Researcher: The target is a bacterial HTH arsR-type domain-containing protein, with the sequence MRLREDVKRMKALTDENRLAIMLALQHGEKCGCDLLEELNISQPTLSHHMKILANSGLVDYYKEGRWIYYSISAKGVQAFRDMIAFYARCDCETNGNIACGRENK

The starting minibinder is SRALMEARVLNKVLALKARANKLIARLENGDKAAIKPLQEIIAELERLDADKYASDDAEDVIADLLTEIYKKIDYYGQQ

This is the structural model for those sequences.
Amino acid sequence: MRLREDVKRMKALTDENRLAIMLALQHGEKCGCDLLEELNISQPTLSHHMKILANSGLVDYYKEGRWIYYSISAKGVQAFRDMIAFYARCDCETNGNIACGRENK
Amino acid sequence: SRALMEARVLNKVLALKARANKLIARLENGDKAAIKPLQEIIAELERLDADKYASDDAEDVIADLLTEIYKKIDYYGQQ
Repeated sequence: MRLREDVKRMKALTDENRLAIMLALQHGEKCGCDLLEELNISQPTLSHHMKILANSGLVDYYKEGRWIYYSISAKGVQAFRDMIAFYARCDCETNGNIACGRENK
Repeated sequence: SRALMEARVLNKVLALKARANKLIARLENGDKAAIKPLQEIIAELERLDADKYASDDAEDVIADLLTEIYKKIDYYGQQ
């Protein structure tokens, strides 16, 4: 179950439009209108991607008036970093050399 | 049983995927009449995604398929 949930979370960033959305949000929140203009995608396409990113925890949103504002979730990004660190861990080192998959004996 | 109902939802999703793939191929060959049936498939996929018997497998297939359909409509619908 943990592996399936982590695969699902990782898949949130396996699309060029979703990566571009994350880049567009790096410097602060934006409304959906700004993202539509910057990314040259349709509103239904944006809505689809934001559902995936929000479900993964990477993006927060709120509605104010007729506009939806999106931002990167600091909590979600930290959880994603922790997940990547868990799977990319390597406990193998030697003096002056790196030898993954083998302990120095 | 829950497993039987989840299998029924997944089978509906897989049938929609097969239909969507054929329509995408038509759209890629310039047949913009495929857009409206693809939009109808989008609506049904979103309904199935909200179904209480949509398993993790069904939801994964739906998300990937919607990503593909929206991409093709955006790319070929502007041509």

Modeller: All structures and outcomes here are predictions, not measurements, and would need testing in the lab.

Researcher: The first trial makes D56->E and A63->D in the binder's third helix. D56 grazes target K8, and A63 grazes target H48 and I52. What happens?

Modeller: The pair is superior by the score and becomes the parent sequence, the basis for further mutations. E56 just reaches target R4, while D63 rests against target I52. Closer packing and extra negative charge on a basic surface may both help.

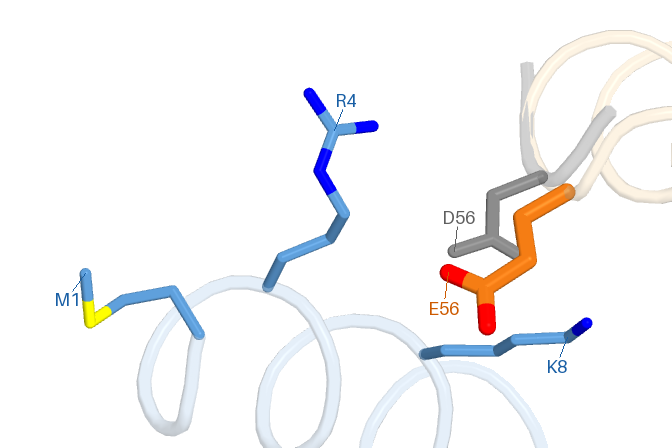
D56->E is shown near target M1, R4 and K8, with the old side chain gray, the new one orange and target residues blue. In every panel, a dashed line is a polar contact in that particular model; the text follows the consensus of the predictions, so the two can differ.

Researcher: What about L66->G and Y70->H, on the same helix? L66 lies against target H48, and Y70 against target P44, T45 and H48.

Modeller: By the score this is superior, so both carry forward. H70 keeps the tyrosine's partners, and G66 hardly meets H48. Binder D63 gains a backbone hydrogen bond with target H48, and binder T67 now contacts target H49. Less bulk may let the helix settle closer.

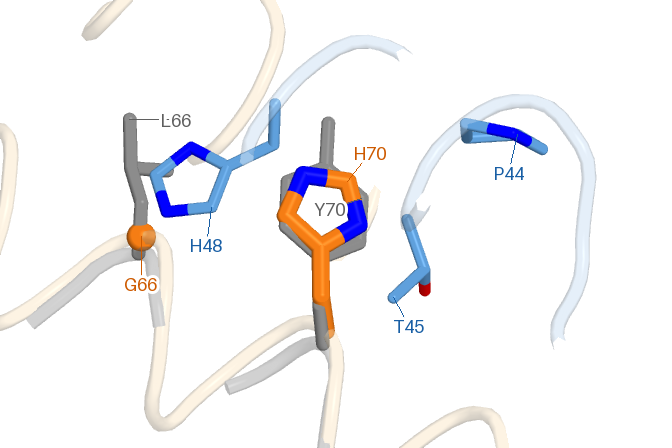
Y70->H and L66->G are shown with target P44, T45 and H48.

Researcher: Next come D57->Y and D64->K in helix 3, where the aspartates form salt bridges with target R4 and K11, respectively.

Modeller: The variant is inferior by the score and is dropped. Y57 finds no lasting contact, and K64 puts a positive charge beside K11. Lost attraction and added repulsion are the likely causes.

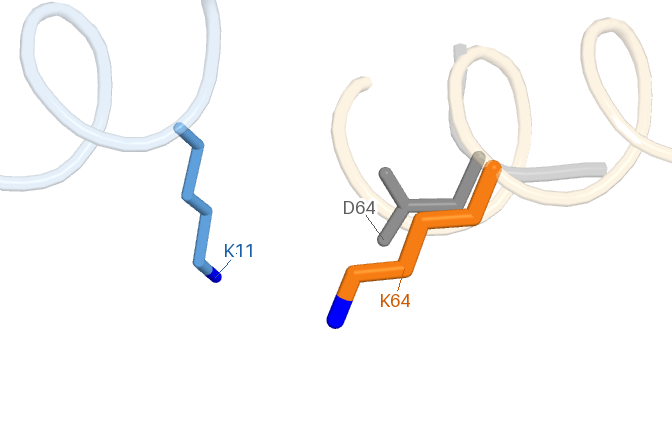
D64->K is shown with target K11.

Researcher: And I62->K with K71->R, also in helix 3? I62 brushes target H48, and K71 pairs with target D15.

Modeller: Inferior by the score, so the parent sequence stays. R71 keeps the salt bridge, K62 has no stable partner, and binder D60 gains a bridge to target K8. These contacts don't explain the decline.

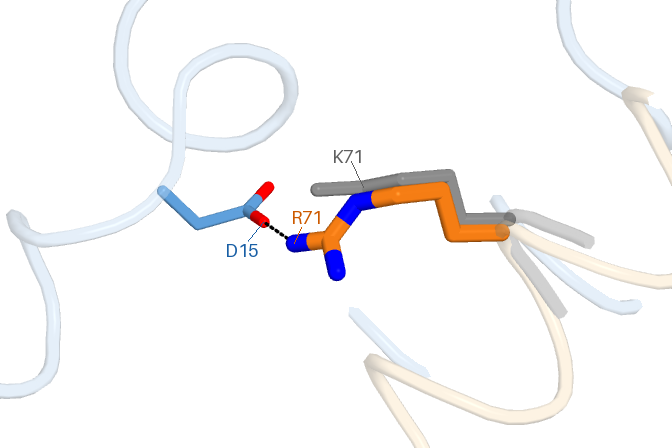
K71->R is shown with target D15.

Researcher: How do A7->E and G66->S fare? A7, in helix 1, has no regular target contact, and G66 skims target H48.

Modeller: They come out inferior by the score and aren't kept. E7 stays off the target and S66 still only skims H48, but binder D63 loses its backbone hydrogen bond and binder T67 its packing against target H49. Even a small side chain at 66 may shift the helix.

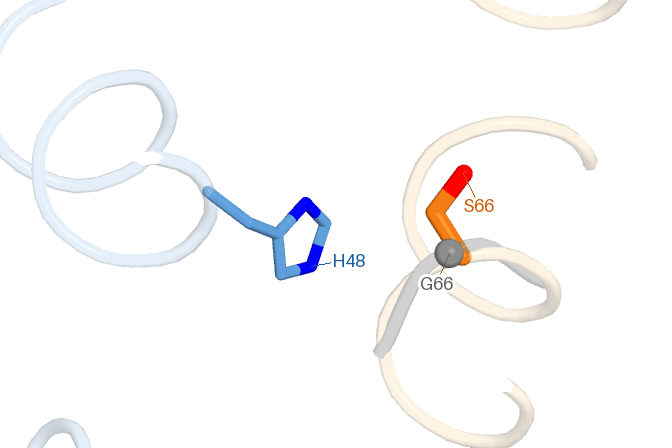
G66->S is shown with target H48.

Researcher: Take D57->P, G66->Q and K71->M. D57 and K71 bridge to target R4 and D15, and G66 sits lightly by target H48.

Modeller: That set is far inferior by the score and is discarded. Both bridges vanish, Q66 only grazes target H48 and K51, and M71 grazes target N17. Binder D63 and T67 lose the same contacts as with serine at 66. Proline may also disturb the helix, since it lacks a backbone NH.

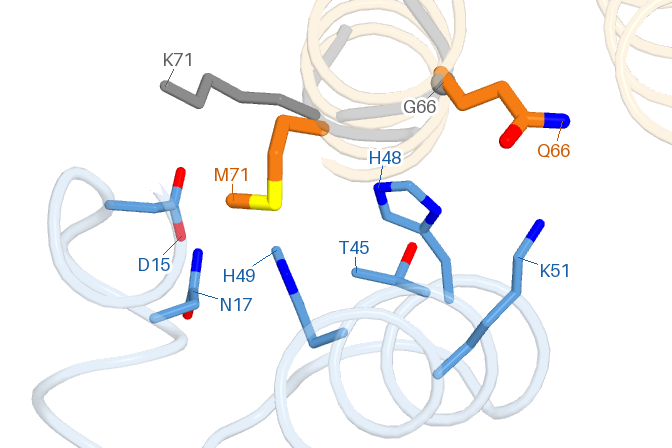
K71->M and G66->Q are shown with target D15, N17, T45, H48, H49 and K51.

Researcher: Suppose K71->M comes with D63->G. K71 pairs with target D15, while D63 has its backbone hydrogen bond with target H48 and leans on target I52.

Modeller: The result is far inferior by the score, and the parent sequence stands. No reliable bound arrangement emerges, so new contacts can't be read. Glycine may loosen the helix and give up packing, while methionine cannot form a salt bridge.

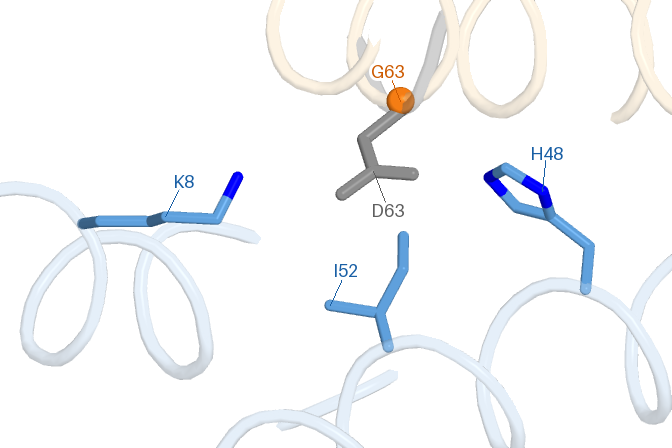
D63->G is shown with target K8, H48 and I52, with the variant overlaid on the parent sequence's pose.

Researcher: Now D49->S in helix 2, with E56->K, I62->T and D64->L. In the parent sequence, D49, E56 and D64 bridge to target K51, R4 and K11, and I62 brushes target H48.

Modeller: By the score it is inferior by a wide margin, and none is retained. S49, T62 and L64 make no lasting contact, and K56 just reaches target R4 and E5. Stripping acids from a face that meets so much positive charge is the probable cost.

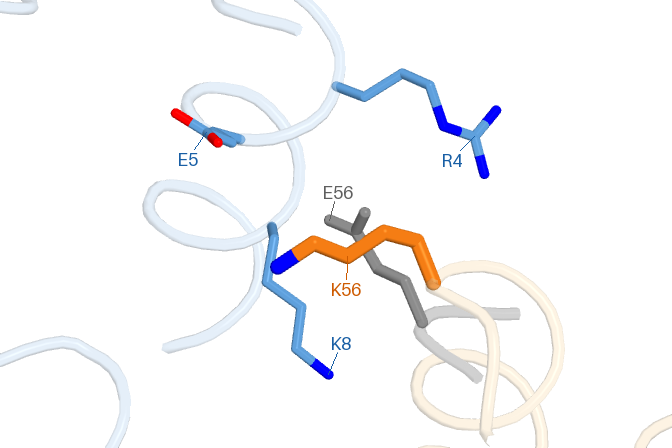
E56->K is shown with target R4, E5 and K8.

Researcher: What of E56->W, D57->Q, H70->N and K71->R? Both acids pair with target R4, H70 covers target P44, T45 and H48, and K71 pairs with target D15.

Modeller: This proves inferior by the score and is set aside. W56 lies against target R4 and V7, and R71 keeps its bridge, but Q57 disengages and N70 packs only against T45. The tryptophan's packing apparently doesn't make up for the lost charge pairs and ring contacts.

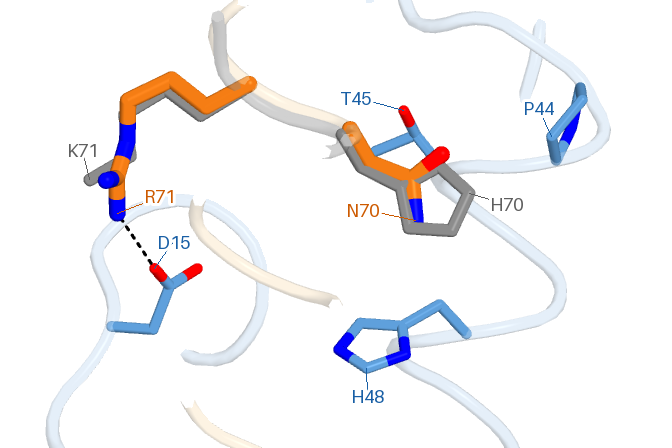
H70->N and K71->R are shown with target D15, P44, T45 and H48.

Researcher: Consider D49->E, D63->I, G66->L and T67->D. D49 bridges to target K51, D63 contacts target H48 and I52, and G66 skims H48. T67, in helix 3, hydrogen-bonds to target R18 and H48 and rests against target H49.

Modeller: Together they are far inferior by the score, so nothing changes. E49 keeps its bridge and L66 lies against H48, but I63 makes only faint contact. D67 bridges to R18 and hydrogen-bonds to H48, though near the like charge of target D15. The new side chains at 63 and 66 may unseat the helix, but no mutation can be singled out.

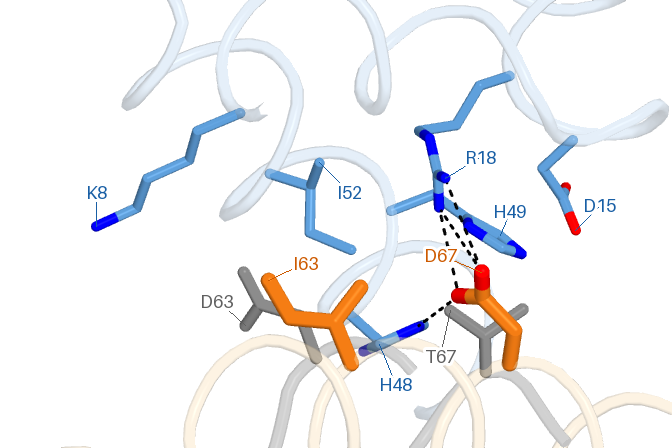
T67->D and D63->I are shown with target K8, D15, R18, H48, H49 and I52.

Researcher: And E56->N, T67->K and H70->N? On the target, E56 meets R4, T67 meets R18, H48 and H49, and H70 meets P44, T45 and H48.

Modeller: Far inferior by the score, and not adopted. The binder can't be placed with any certainty. A lysine facing R18 would plausibly be repelled, and the asparagines give up a charge and a ring.

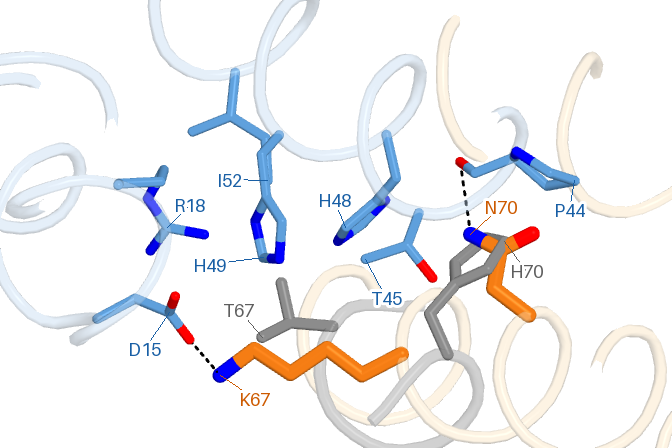
T67->K and H70->N are shown with target D15, R18, P44, T45, H48, H49 and I52.

Researcher: Another trial combines D57->Y with D74->S. D57 pairs with target R4. D74, late in helix 3, hydrogen-bonds to target T45 and to both the side chain and backbone of target S42, in a loop.

Modeller: The score puts it far inferior to the parent sequence, which stays. Neither new residue holds a contact. Binder H70 gains a hydrogen bond to T45, but binder D63 loses its bond to target H48, and binder T67 its packing against target H49. Serine is probably too short to anchor this end of the helix.

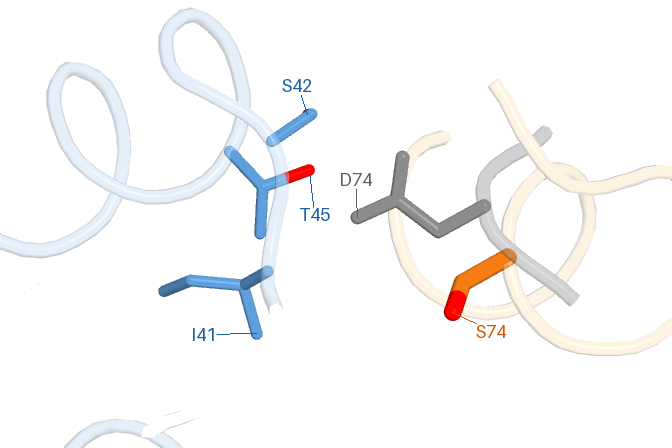
D74->S is shown with target I41, S42 and T45.

Researcher: What follows from D57->Q, D63->T and T67->L? On the target, D57 engages R4, D63 engages H48 and I52, and T67 engages R18, H48 and H49.

Modeller: A design far inferior by the score, which is left behind. Its position on the target is uncertain. Two acids are gone and leucine's side chain cannot hydrogen-bond, which likely suits this polar, basic site poorly.

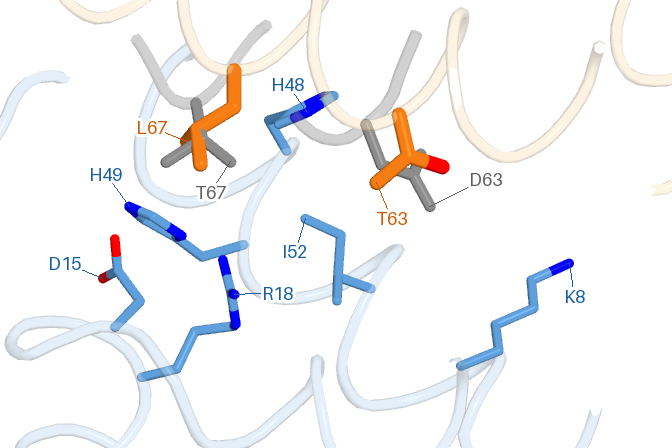
T67->L and D63->T are shown with target K8, D15, R18, H48, H49 and I52.

Researcher: Next is T67->D with K22->A in helix 1 and I69->M and G77->R in helix 3. Only T67 has steady target contacts, with R18, H48 and H49.

Modeller: This combination is superior by the score, and all four enter the parent sequence. D67 forms a salt bridge with R18 and keeps the hydrogen bonding to H48, despite target D15 nearby. Binder D60 gains a bridge to target K8, while binder D63 loses its backbone bond. The R18 pairing may drive the gain, though it isn't isolated. It also suggests that the earlier T67->D variant suffered from its accompanying mutations.

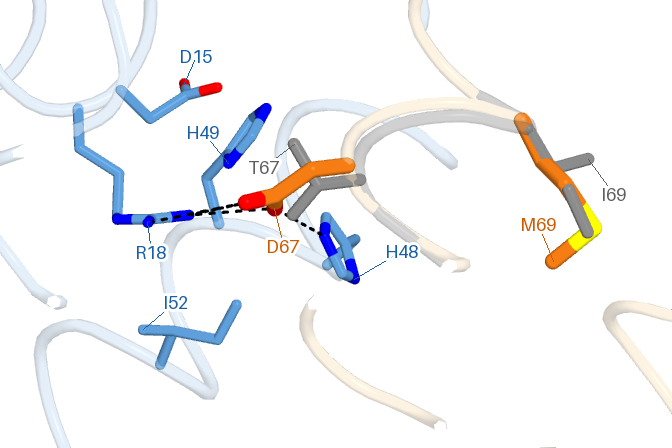
T67->D and I69->M are shown with target D15, R18, H48, H49 and I52.

Researcher: How about R8->A and A22->K in helix 1, plus A50->K in helix 2? None of these binder residues has a lasting target contact.

Modeller: The score is essentially unchanged, and the parent sequence is kept. The new residues don't engage the target either, which probably explains why.

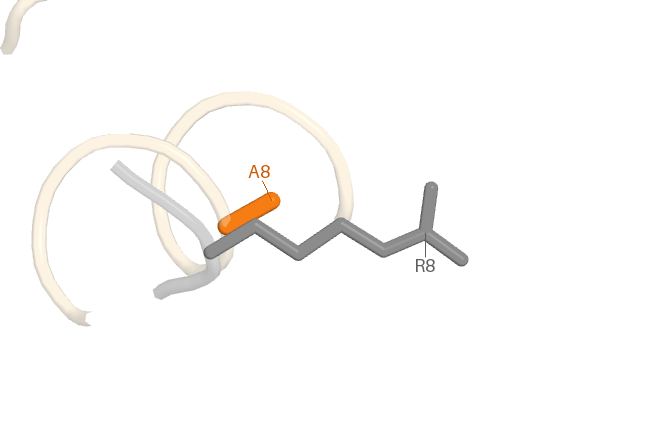
R8->A is shown with no target residue near enough to draw.

Researcher: Then Q39->E and A50->K in helix 2, with E59->K in helix 3. Only E59 engages the target, through a salt bridge to its K8.

Modeller: By the score the variant is superior, and all three carry forward. E39 and K50 have no steady partners and K59 merely grazes K8, but binder E56 now bridges to K8. That handover may cover the loss, though the contacts don't explain a net gain.

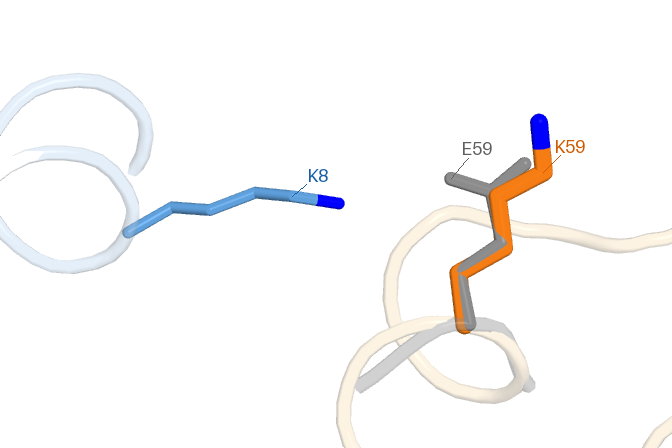
E59->K is shown with target K8.

Researcher: What do K59->T and D67->E do? K59 grazes target K8, and D67 bonds to target R18 and H48 while close to target D15.

Modeller: They leave the design far inferior by the score and are dropped. T59 still grazes K8, but binder E56 loses its bridge there. E67 keeps the R18 bridge and the backbone bond to H48, yet loses the side-chain hydrogen bond and presses against D15 and H48. The longer acid may crowd a like charge.

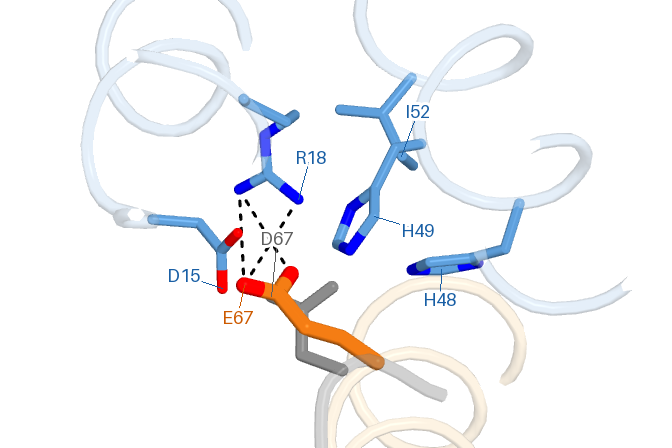
D67->E is shown with target D15, R18, H48, H49 and I52.

Researcher: And G66->K with D74->T? G66 skims target H48, and D74 hydrogen-bonds to target S42 and T45.

Modeller: The pair is far inferior by the score and isn't kept. No dependable bound structure is predicted. Lysine may crowd H48, and threonine may fail to reproduce the aspartate's hydrogen bonds.

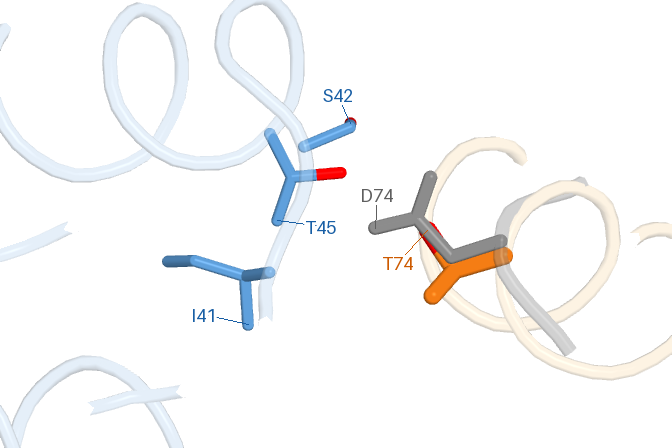
D74->T is shown with target I41, S42 and T45, with the variant overlaid on the parent sequence's pose.

Researcher: Which design is best overall?

Modeller: The one carrying K22->A, Q39->E, A50->K, D56->E, E59->K, A63->D, L66->G, T67->D, I69->M, Y70->H and G77->R. It is far superior to the start by the score, with a confidently predicted interface. Its sequence is SRALMEARVLNKVLALKARANALIARLENGDKAAIKPLEEIIAELERLDKDKYASEDAKDVIDDLGDEMHKKIDYYRQQ

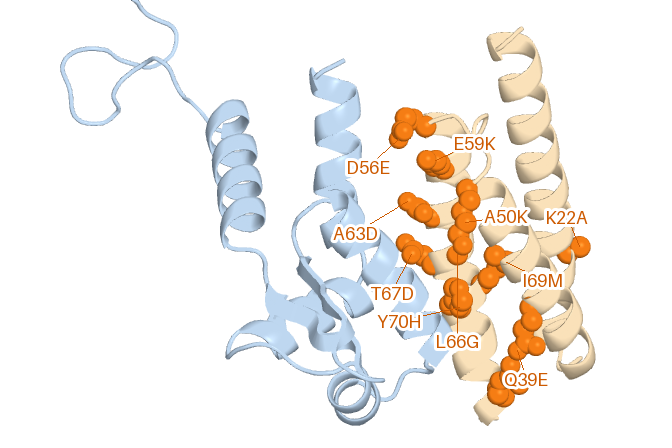
The final complex is shown with the target pale blue, the binder pale orange and side chains that differ from the start as orange spheres.

Researcher: So what does this target want from a binder?

Modeller: The predictions favor an acidic face, mostly on helix 3. Binder D49 and D63 pair with target K51, E56 and D60 with target K8, D57 with target R4, and D64 with target K11, while D63 also rests against target I52. They favor aspartate at 67 for target R18 and H48, glycine at 66, a histidine ring at 70 over target P44, T45 and H48, and aspartate at 74 for target S42 and T45.

They argue against adding a side chain at 66, placing lysine, leucine or glutamate at 67, losing the ring at 70, or removing the acids at 56, 57, 63, 64 or 74. Because the mutations come in groups, each preference is an inference. Well-placed acids seem to matter more than total charge, since lysine is tolerated at 59 when neighbouring acids pair with target K8.